The starting design was an 84-residue minibinder set against the strands and an adjoining loop of the small ribosomal subunit protein bS6 from Clostridia. All structures and binding outcomes described here were computed, and none was measured.

Target sequence: MPRYELLYIIAPDVAEDKREEIIEKFRAYVEAKGGKIEGVEKWGMKKLAYQINFKSEGFYVLMKMELPAGEVDAMSKLMNITEGIMRHQFVRI

Starting binder sequence: GSEKDFDPKNWMAFNAYREDGKVIMVFVDLKKKKQARATLSEKEFKELRKEYGLPKDWGKPGIPWVEPDEELSKEQVKKILKNR

Predicted starting complex, target first:
């Protein structure tokens, strides 16, 4: 099963409990699709290299996972419409 | 050897945006948790996108934030993209 690193940025105005809900949503999504979460690293609030939606900082989360290759596009599309996620990117390991 | 602790396996190309006639690619070092950029001409960016299959929605006009941690060389960019 392919392995991925997923980095995403949660908007700075999202409350901590809502951030945890977002993180758990996608952890559970991966497992529901037959994948496996290998690690979740909360980097915390960091200054951005460019503004996203007029924000200059955001909360960075790195997820390491196994995920069926056919599921990456669907997960990416779901992340694109999830309120509070400003940006994400997958890289295959 | 390089005097820099540069390992392309730790890096992710994260975005690209257009500013003032040039393309800025954004990279993240996933181990050291830092950001970097590379400044490219339009031609250089199009060549990289074609060769390495960068997302088609990259290169839109962007609103810059003026705190880059470092600038990557074009050779470093190619090493990161080749190592994907």
């Amino acid at each position: 099963m392919p392995r991925y690193e997923l980095l995403y940025i949660i908007a700075p105005d999202v409350a901590e409990d809502k951030r945890e809900e977002i993180i758990e949503k996608f952890r559970a999504y991966v497992e529901a699709k037959g994948g496996k979460i290998e690690g979740v690293e909360k980097w915390g609030m960091k200054k951005l290299a460019y503004q996203i939606n007029f924000k200059s900082e955001g909360f960075y989360v790195l997820m390491k996972m196994e995920l069926p290759a056919g599921e990456v596009d669907a997960m990416s599309k779901l992340m694109n419409i999830t309120e509070g996620i400003m940006r994400h990117q997958f890289v295959r390991i | 050897g390089s005097e820099k602790d540069f390992d392309p396996k730790n890096w992710m190309a994260f975005n690209a945006y257009r500013e003032d006639g040039k393309v800025i690619m954004v990279f993240v070092d996933l181990k050291k948790k830092k950001q970097a950029r590379a400044t490219l001409s339009e031609k250089e960016f199009k060549e990289l996108r074609k060769e390495y299959g960068l997302p088609k929605d990259w290169g839109k006009p962007g609103i810059p934030w003026v705190e880059p941690d470092e600038e990557l060389s074009k050779e470093q960019v190619k090493k990161i993209l080749k190592n994907r």

On the binder's first strand, M12 and F14 lay over target L7 and its neighbours, N15 hydrogen-bonded to target Y50 and R87, and Y17 leaned on target Y50, as did V26 from the second strand. Binder V28, L30 and K33 gathered around target W43. Binder Q35, I63 and W65 met the target's K47 to S56 stretch, most of which is loop, and the binder's terminal R84 rested on target V91. This design was the first incumbent, the best so far, on which each variant was built and against which it was judged.

The first variant was M12H, replacing a methionine that lay against target L7, Q89 and V91. With this swap, predicted binding came out far weaker than for the incumbent. No reliable bound arrangement emerged, so the histidine's contacts could not be read. A rigid, polar ring probably suited the greasy surface of target L7 and V91 less well than a flexible, nonpolar chain.

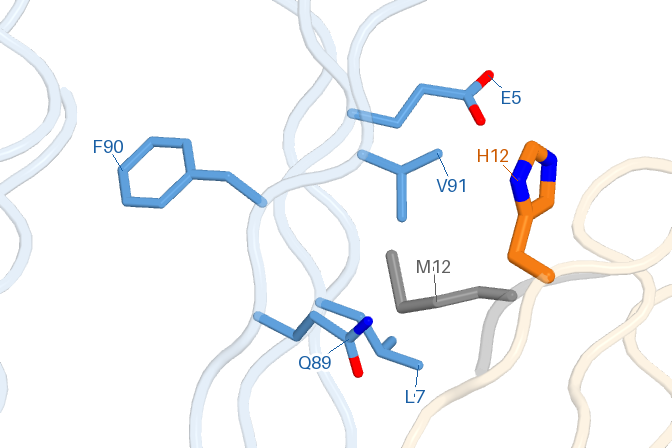
Binder swap M12H, with the old side chain in gray, the new one in orange, and target E5, L7, Q89, F90 and V91 in blue. Only one of the repeated predictions is pictured each time, with dashes for its possible hydrogen bonds; the text counts only contacts that most of the models share.

Next came A13D/L30H/Q35A/P64I. Binder L30 had touched target E5 and W43, while Q35 had hydrogen-bonded to target Y60 and the backbone of target K47 and A49. Binder A13 only grazed target Q89, and P64 did the same at target Y50 and Q51. Following these swaps, the target was expected to be bound far worse than by the incumbent. The binder could not be placed with any certainty. Losing the leucine's packing or the glutamine's hydrogen bonds may have mattered, but no single swap could be blamed.

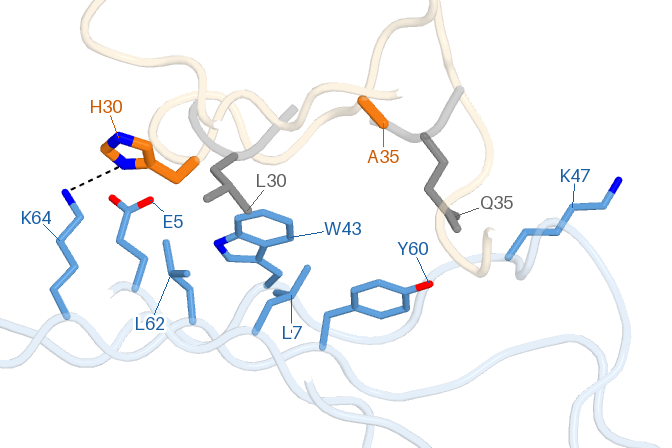
Binder swaps L30H and Q35A, near target E5, W43, K47 and Y60.

D29W/L30I/W58S/W65Y altered binder L30 again, together with W65, which lay on target Y50, Q51 and S56. Binder D29 had marginal contact with target W43, and W58 with target R87 and Q89. On this prediction, the combination would make binding much weaker. No dependable complex was available to inspect. Since the set added one tryptophan and removed two, it may have disturbed the binder's own packing as well as the interface.

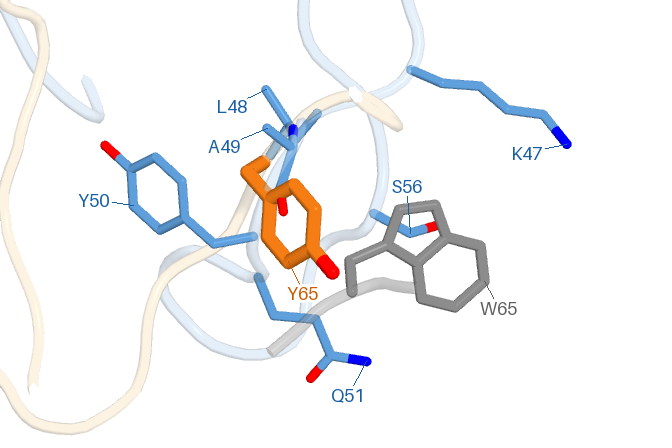
Binder swap W65Y, laid onto the earlier design's pose beside target Y50, Q51 and S56.

L30I was then tried alone, changing only the branching of the loop residue that met target E5 and W43. This swap gave what was likely a poorer binder than the incumbent. The isoleucine kept both contacts and reached target L62, but the whole binder shifted. Binder W65 picked up target W43, K46 and Y60, while binder N15 and V26 stopped packing against target Y50 and binder K33 lost its backbone hydrogen bond to target K46. Side-chain shape seemed to matter here, perhaps because branching next to the backbone changed how the loop could sit.

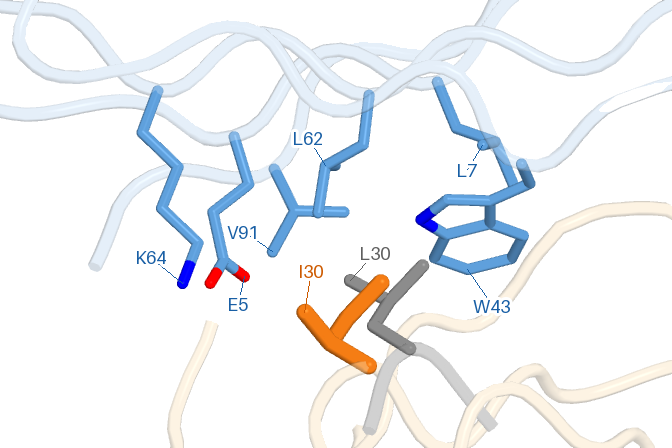
Binder swap L30I, among target E5, L7, W43 and L62.

F14E/Y17K/L30Q/P64V included two aromatic positions on the binder's first strand. F14 had covered target L7, I9, R87 and Q89, with a backbone hydrogen bond to R87, and Y17 had rested on target Y50. Binder L30 sat by target E5 and W43, and P64 skimmed target Y50 and Q51. Relative to the incumbent, these swaps made the modelled interaction far weaker. The docking was too uncertain to yield contacts. Putting charged or polar groups at three packing positions plausibly removed too much nonpolar surface, though their shares could not be separated.

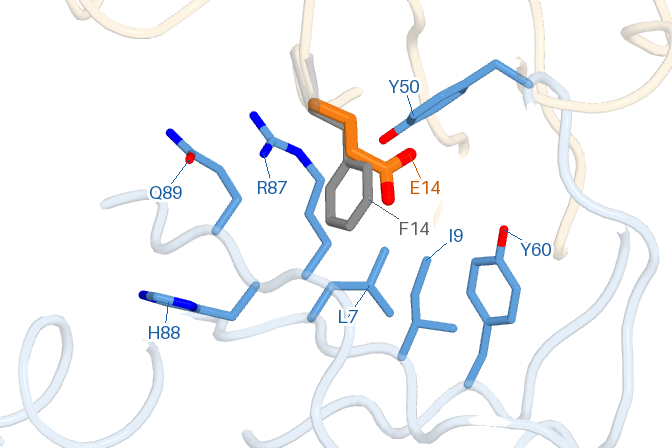
Binder swap F14E, laid onto the earlier design's pose near target L7, I9, R87 and Q89.

W65V put a small branched residue in place of the binder loop tryptophan that touched target Y50, Q51 and S56. With W65V, computed binding came out stronger than for the incumbent. The valine kept those partners, added target L48 and A49, and made a backbone-to-backbone hydrogen bond with A49. Binder V26 also gained contact with target A49. The smaller side chain probably let the two loops approach closely enough for their backbones to pair. W65V was carried forward as the new incumbent.

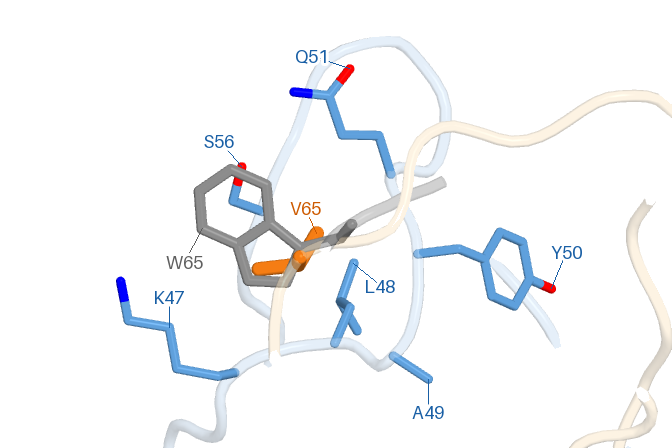
Binder swap W65V, alongside target L48, A49, Y50, Q51 and S56.

On that background, W58K replaced a loop tryptophan that only brushed target R87 and Q89. Following W58K, the target was predicted to be bound much worse than by the incumbent. The variant had no well-defined position on the target, and the tryptophan's faint contacts did not explain so large a loss. One possibility was that, in this particular sequence, the ring helped hold the binder's own loop in shape.

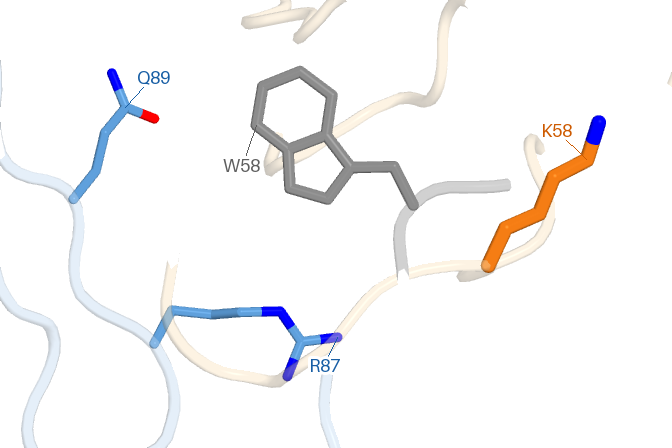
Binder swap W58K, beside target R87 and Q89.

F14H/L30F/Q35M/I63A spanned the interface. In the incumbent, binder F14 covered the patch around target L7 and I9, and L30 touched target E5, W43 and now L62. Binder Q35 hydrogen-bonded to the backbone of target K47 and A49, while I63 lay against target Q51 and paired with its backbone. On this prediction, the set would make binding far weaker. No trustworthy placement resulted. A more polar ring at binder position 14, extra bulk at 30 and the loss of the amide at 35 were all possible causes.

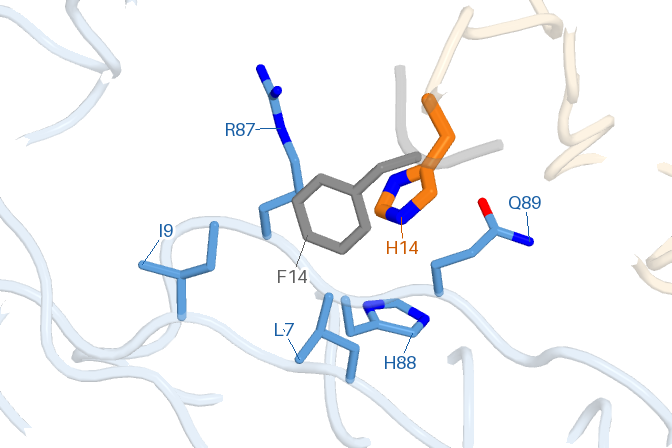
Binder swap F14H, near target L7, I9, R87, H88 and Q89.

V65E introduced a charge at the binder valine that contacted target L48, A49, Y50, Q51 and S56. The result was likely a poorer binder than the incumbent. The glutamate preserved the backbone bond to target A49 and added a hydrogen bond to target Q51, but no longer packed against target L48 and A49. The new polar bond apparently did not repay the lost nonpolar contact and the cost of drawing a carboxylate partly out of water.

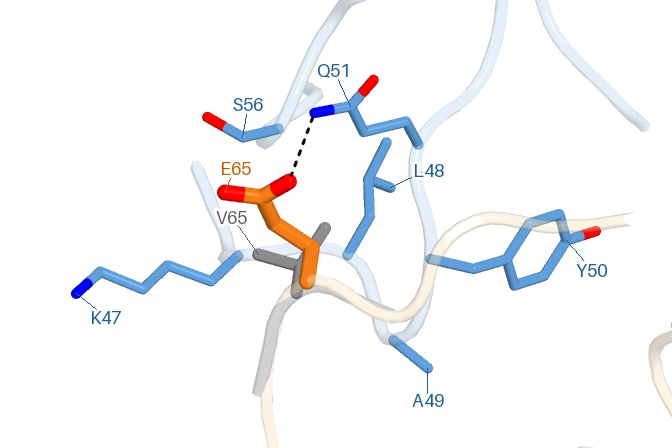
Binder swap V65E, alongside target L48, A49, Y50, Q51 and S56.

L30W enlarged the binder leucine lodged among target E5, W43 and L62. Relative to the incumbent, it made the predicted interaction much weaker. The bound geometry was left unresolved, but the indole was probably too large for the space. Taken with L30I, this suggested that being hydrophobic was not enough at this position, and that leucine's size and shape both counted.

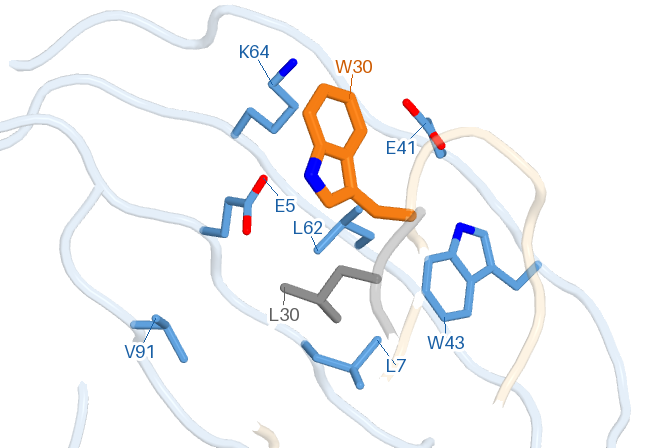
Binder swap L30W, among target E5, E41, W43, L62 and K64.

F14L/L30F/W58F/I63L exchanged hydrophobic residues for other hydrophobic ones. It involved binder F14 over target L7 and I9, L30 beside target W43, W58 at the fringe of target R87 and Q89, and I63 against target Q51. With these swaps, modelled binding came out far weaker than for the incumbent. There was no convincing complex from which to read contacts. An aromatic ring at binder position 30 was a suspect given L30W, but this variant did not isolate it.

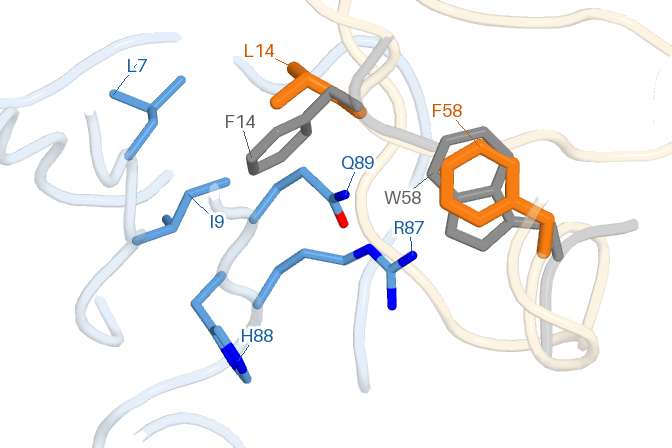
Binder swaps F14L and W58F, laid onto the earlier design's pose near target L7, I9, R87 and Q89.

In A13L/V28I/D57S/V66I, both valines grew by one carbon. Binder V28 had sat on target L7 and W43, and V66 on target K47, whereas A13 and D57 scarcely reached target Q89 and R87, respectively. Following these swaps, the target was expected to be bound far worse than by the incumbent. Where the binder sat remained uncertain. Added bulk on its strands may have crowded a close fit, although either loop swap could also have contributed.

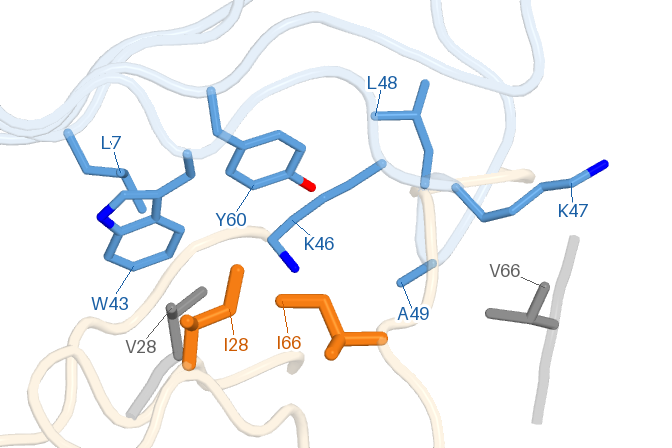
Binder swaps V66I and V28I, laid onto the earlier design's pose near target L7, W43 and K47.

F14Y added a hydroxyl to the binder ring that lay on target L7, I9, R87 and Q89. On this prediction, F14Y would make binding much weaker. The tyrosine retained the backbone hydrogen bond to target R87 and contact with target Q89, but lost its packing against target L7, I9 and R87. The patch probably offered the hydroxyl neither room nor a partner, which would have pushed the ring off the nonpolar surface.

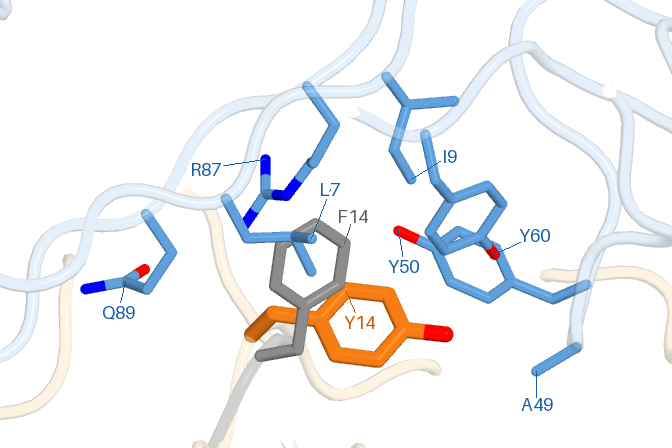
Binder swap F14Y, near target L7, I9, Y60, R87 and Q89.

L30P/I63L/V65H/V66P changed the binder leucine beside target E5, W43 and L62, along with three residues in another loop. There, binder I63 met target Q51, V65 paired with target A49 and touched its neighbours, and V66 met target K47. Together the swaps gave what was likely a far poorer binder than the incumbent. No clear binding mode was found. Proline restricts the backbone and lacks an amide hydrogen, so either loop may have been distorted, but the effect could not be assigned to one swap.

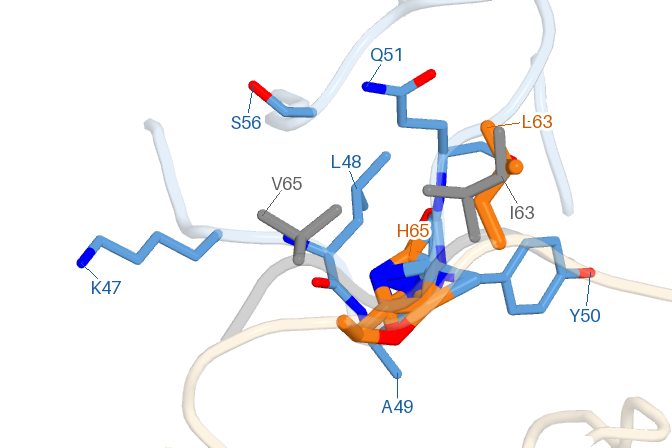
Binder swaps V65H and I63L, alongside target K47, A49, Y50 and Q51.

G53P/W58K/I63E/V66K was confined to binder loop positions. G53 had no lasting contact with the target, W58 brushed target R87 and Q89, I63 paired with the backbone of target Q51, and V66 lay on target K47. Relative to the incumbent, these swaps made the computed interaction stronger, and all four were carried forward into a new incumbent.

Binder K66 kept the contact with target K47 and added a backbone-to-backbone hydrogen bond with target A49. Binder E63 held target Q51 as the isoleucine had, P53 stayed clear of the target, and K58 packed against target R87 despite their like charges. Elsewhere, binder P61 and P64 settled onto target Y50 and F14 reached target H88, while binder N15 lost its hold on target Y50 and its hydrogen bond to target R87. The loop may have reseated in a way that extended the backbone pairing. No swap could be credited individually, and since W58K alone had fared very badly, its effect evidently depended on the accompanying changes.

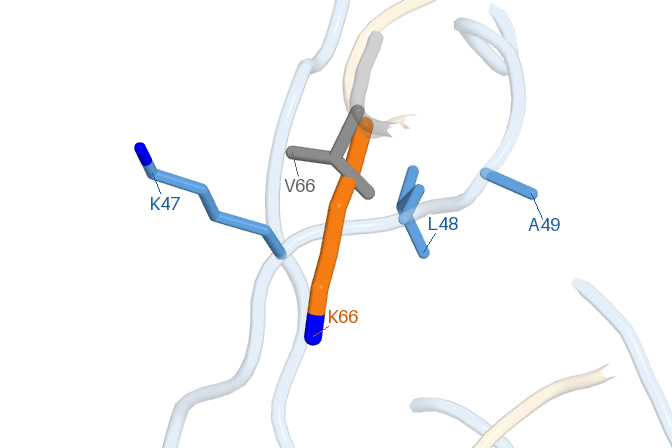
Binder swap V66K, beside target K47, L48 and A49.

R84L replaced the binder's terminal arginine, which in the incumbent formed a salt bridge with target E5 and rested on target V91. With R84L, predicted binding came out far weaker than for the incumbent. The variant could not be positioned reliably. Leucine might have packed against target V91 but could not pair with a carboxylate, so loss of the salt bridge was the likeliest explanation.

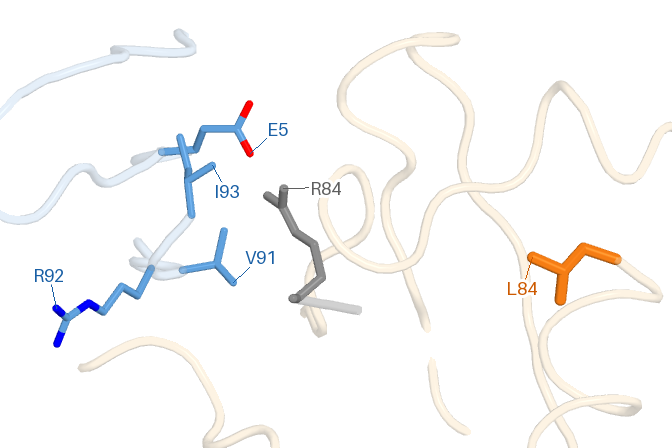
Binder swap R84L, laid onto the earlier design's pose near target E5, V91, R92 and I93.

The best design overall was therefore G53P/W58K/I63E/W65V/V66K. It was predicted to bind far better than the starting design, and its interface was modelled with confidence.

Final binder sequence: GSEKDFDPKNWMAFNAYREDGKVIMVFVDLKKKKQARATLSEKEFKELRKEYPLPKDKGKPGEPVKEPDEELSKEQVKKILKNR

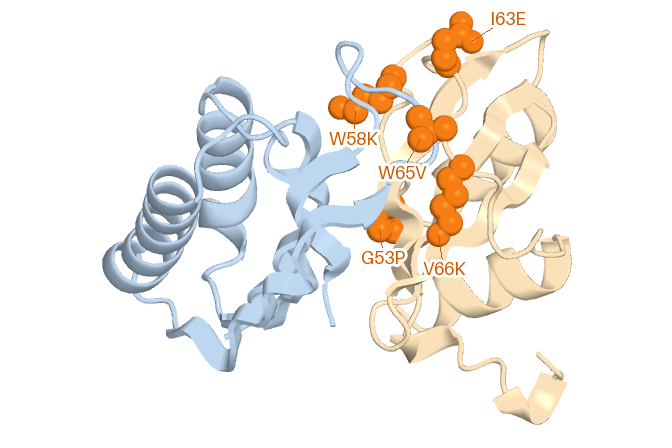
The whole final complex, with the target in pale blue, the binder in pale orange, and side chains that differ from the start as orange spheres.

Overall, the predictions favored a binder that covered the target's strands with closely fitted nonpolar side chains: methionine at binder position 12 over target L7 and V91, phenylalanine at 14 over target L7 and I9, and leucine at 30 against target W43 and L62. They also favored arginine at binder position 84, opposite target E5. Along target K47 to Q51, they preferred a binder loop close enough to pair backbones through positions 63, 65 and 66, with a small nonpolar valine at 65 and with binder Y17, V26, P61 and P64 around target Y50. Charged residues at binder positions 58, 63 and 66 were accepted as part of a combination that included P53. The binder changes to avoid, on these predictions, were a polar ring at 12, a hydroxyl on the ring at 14, altered branching or a bulky ring at 30, tryptophan or glutamate at 65, lysine at 58 without its companion swaps, and loss of the arginine at 84.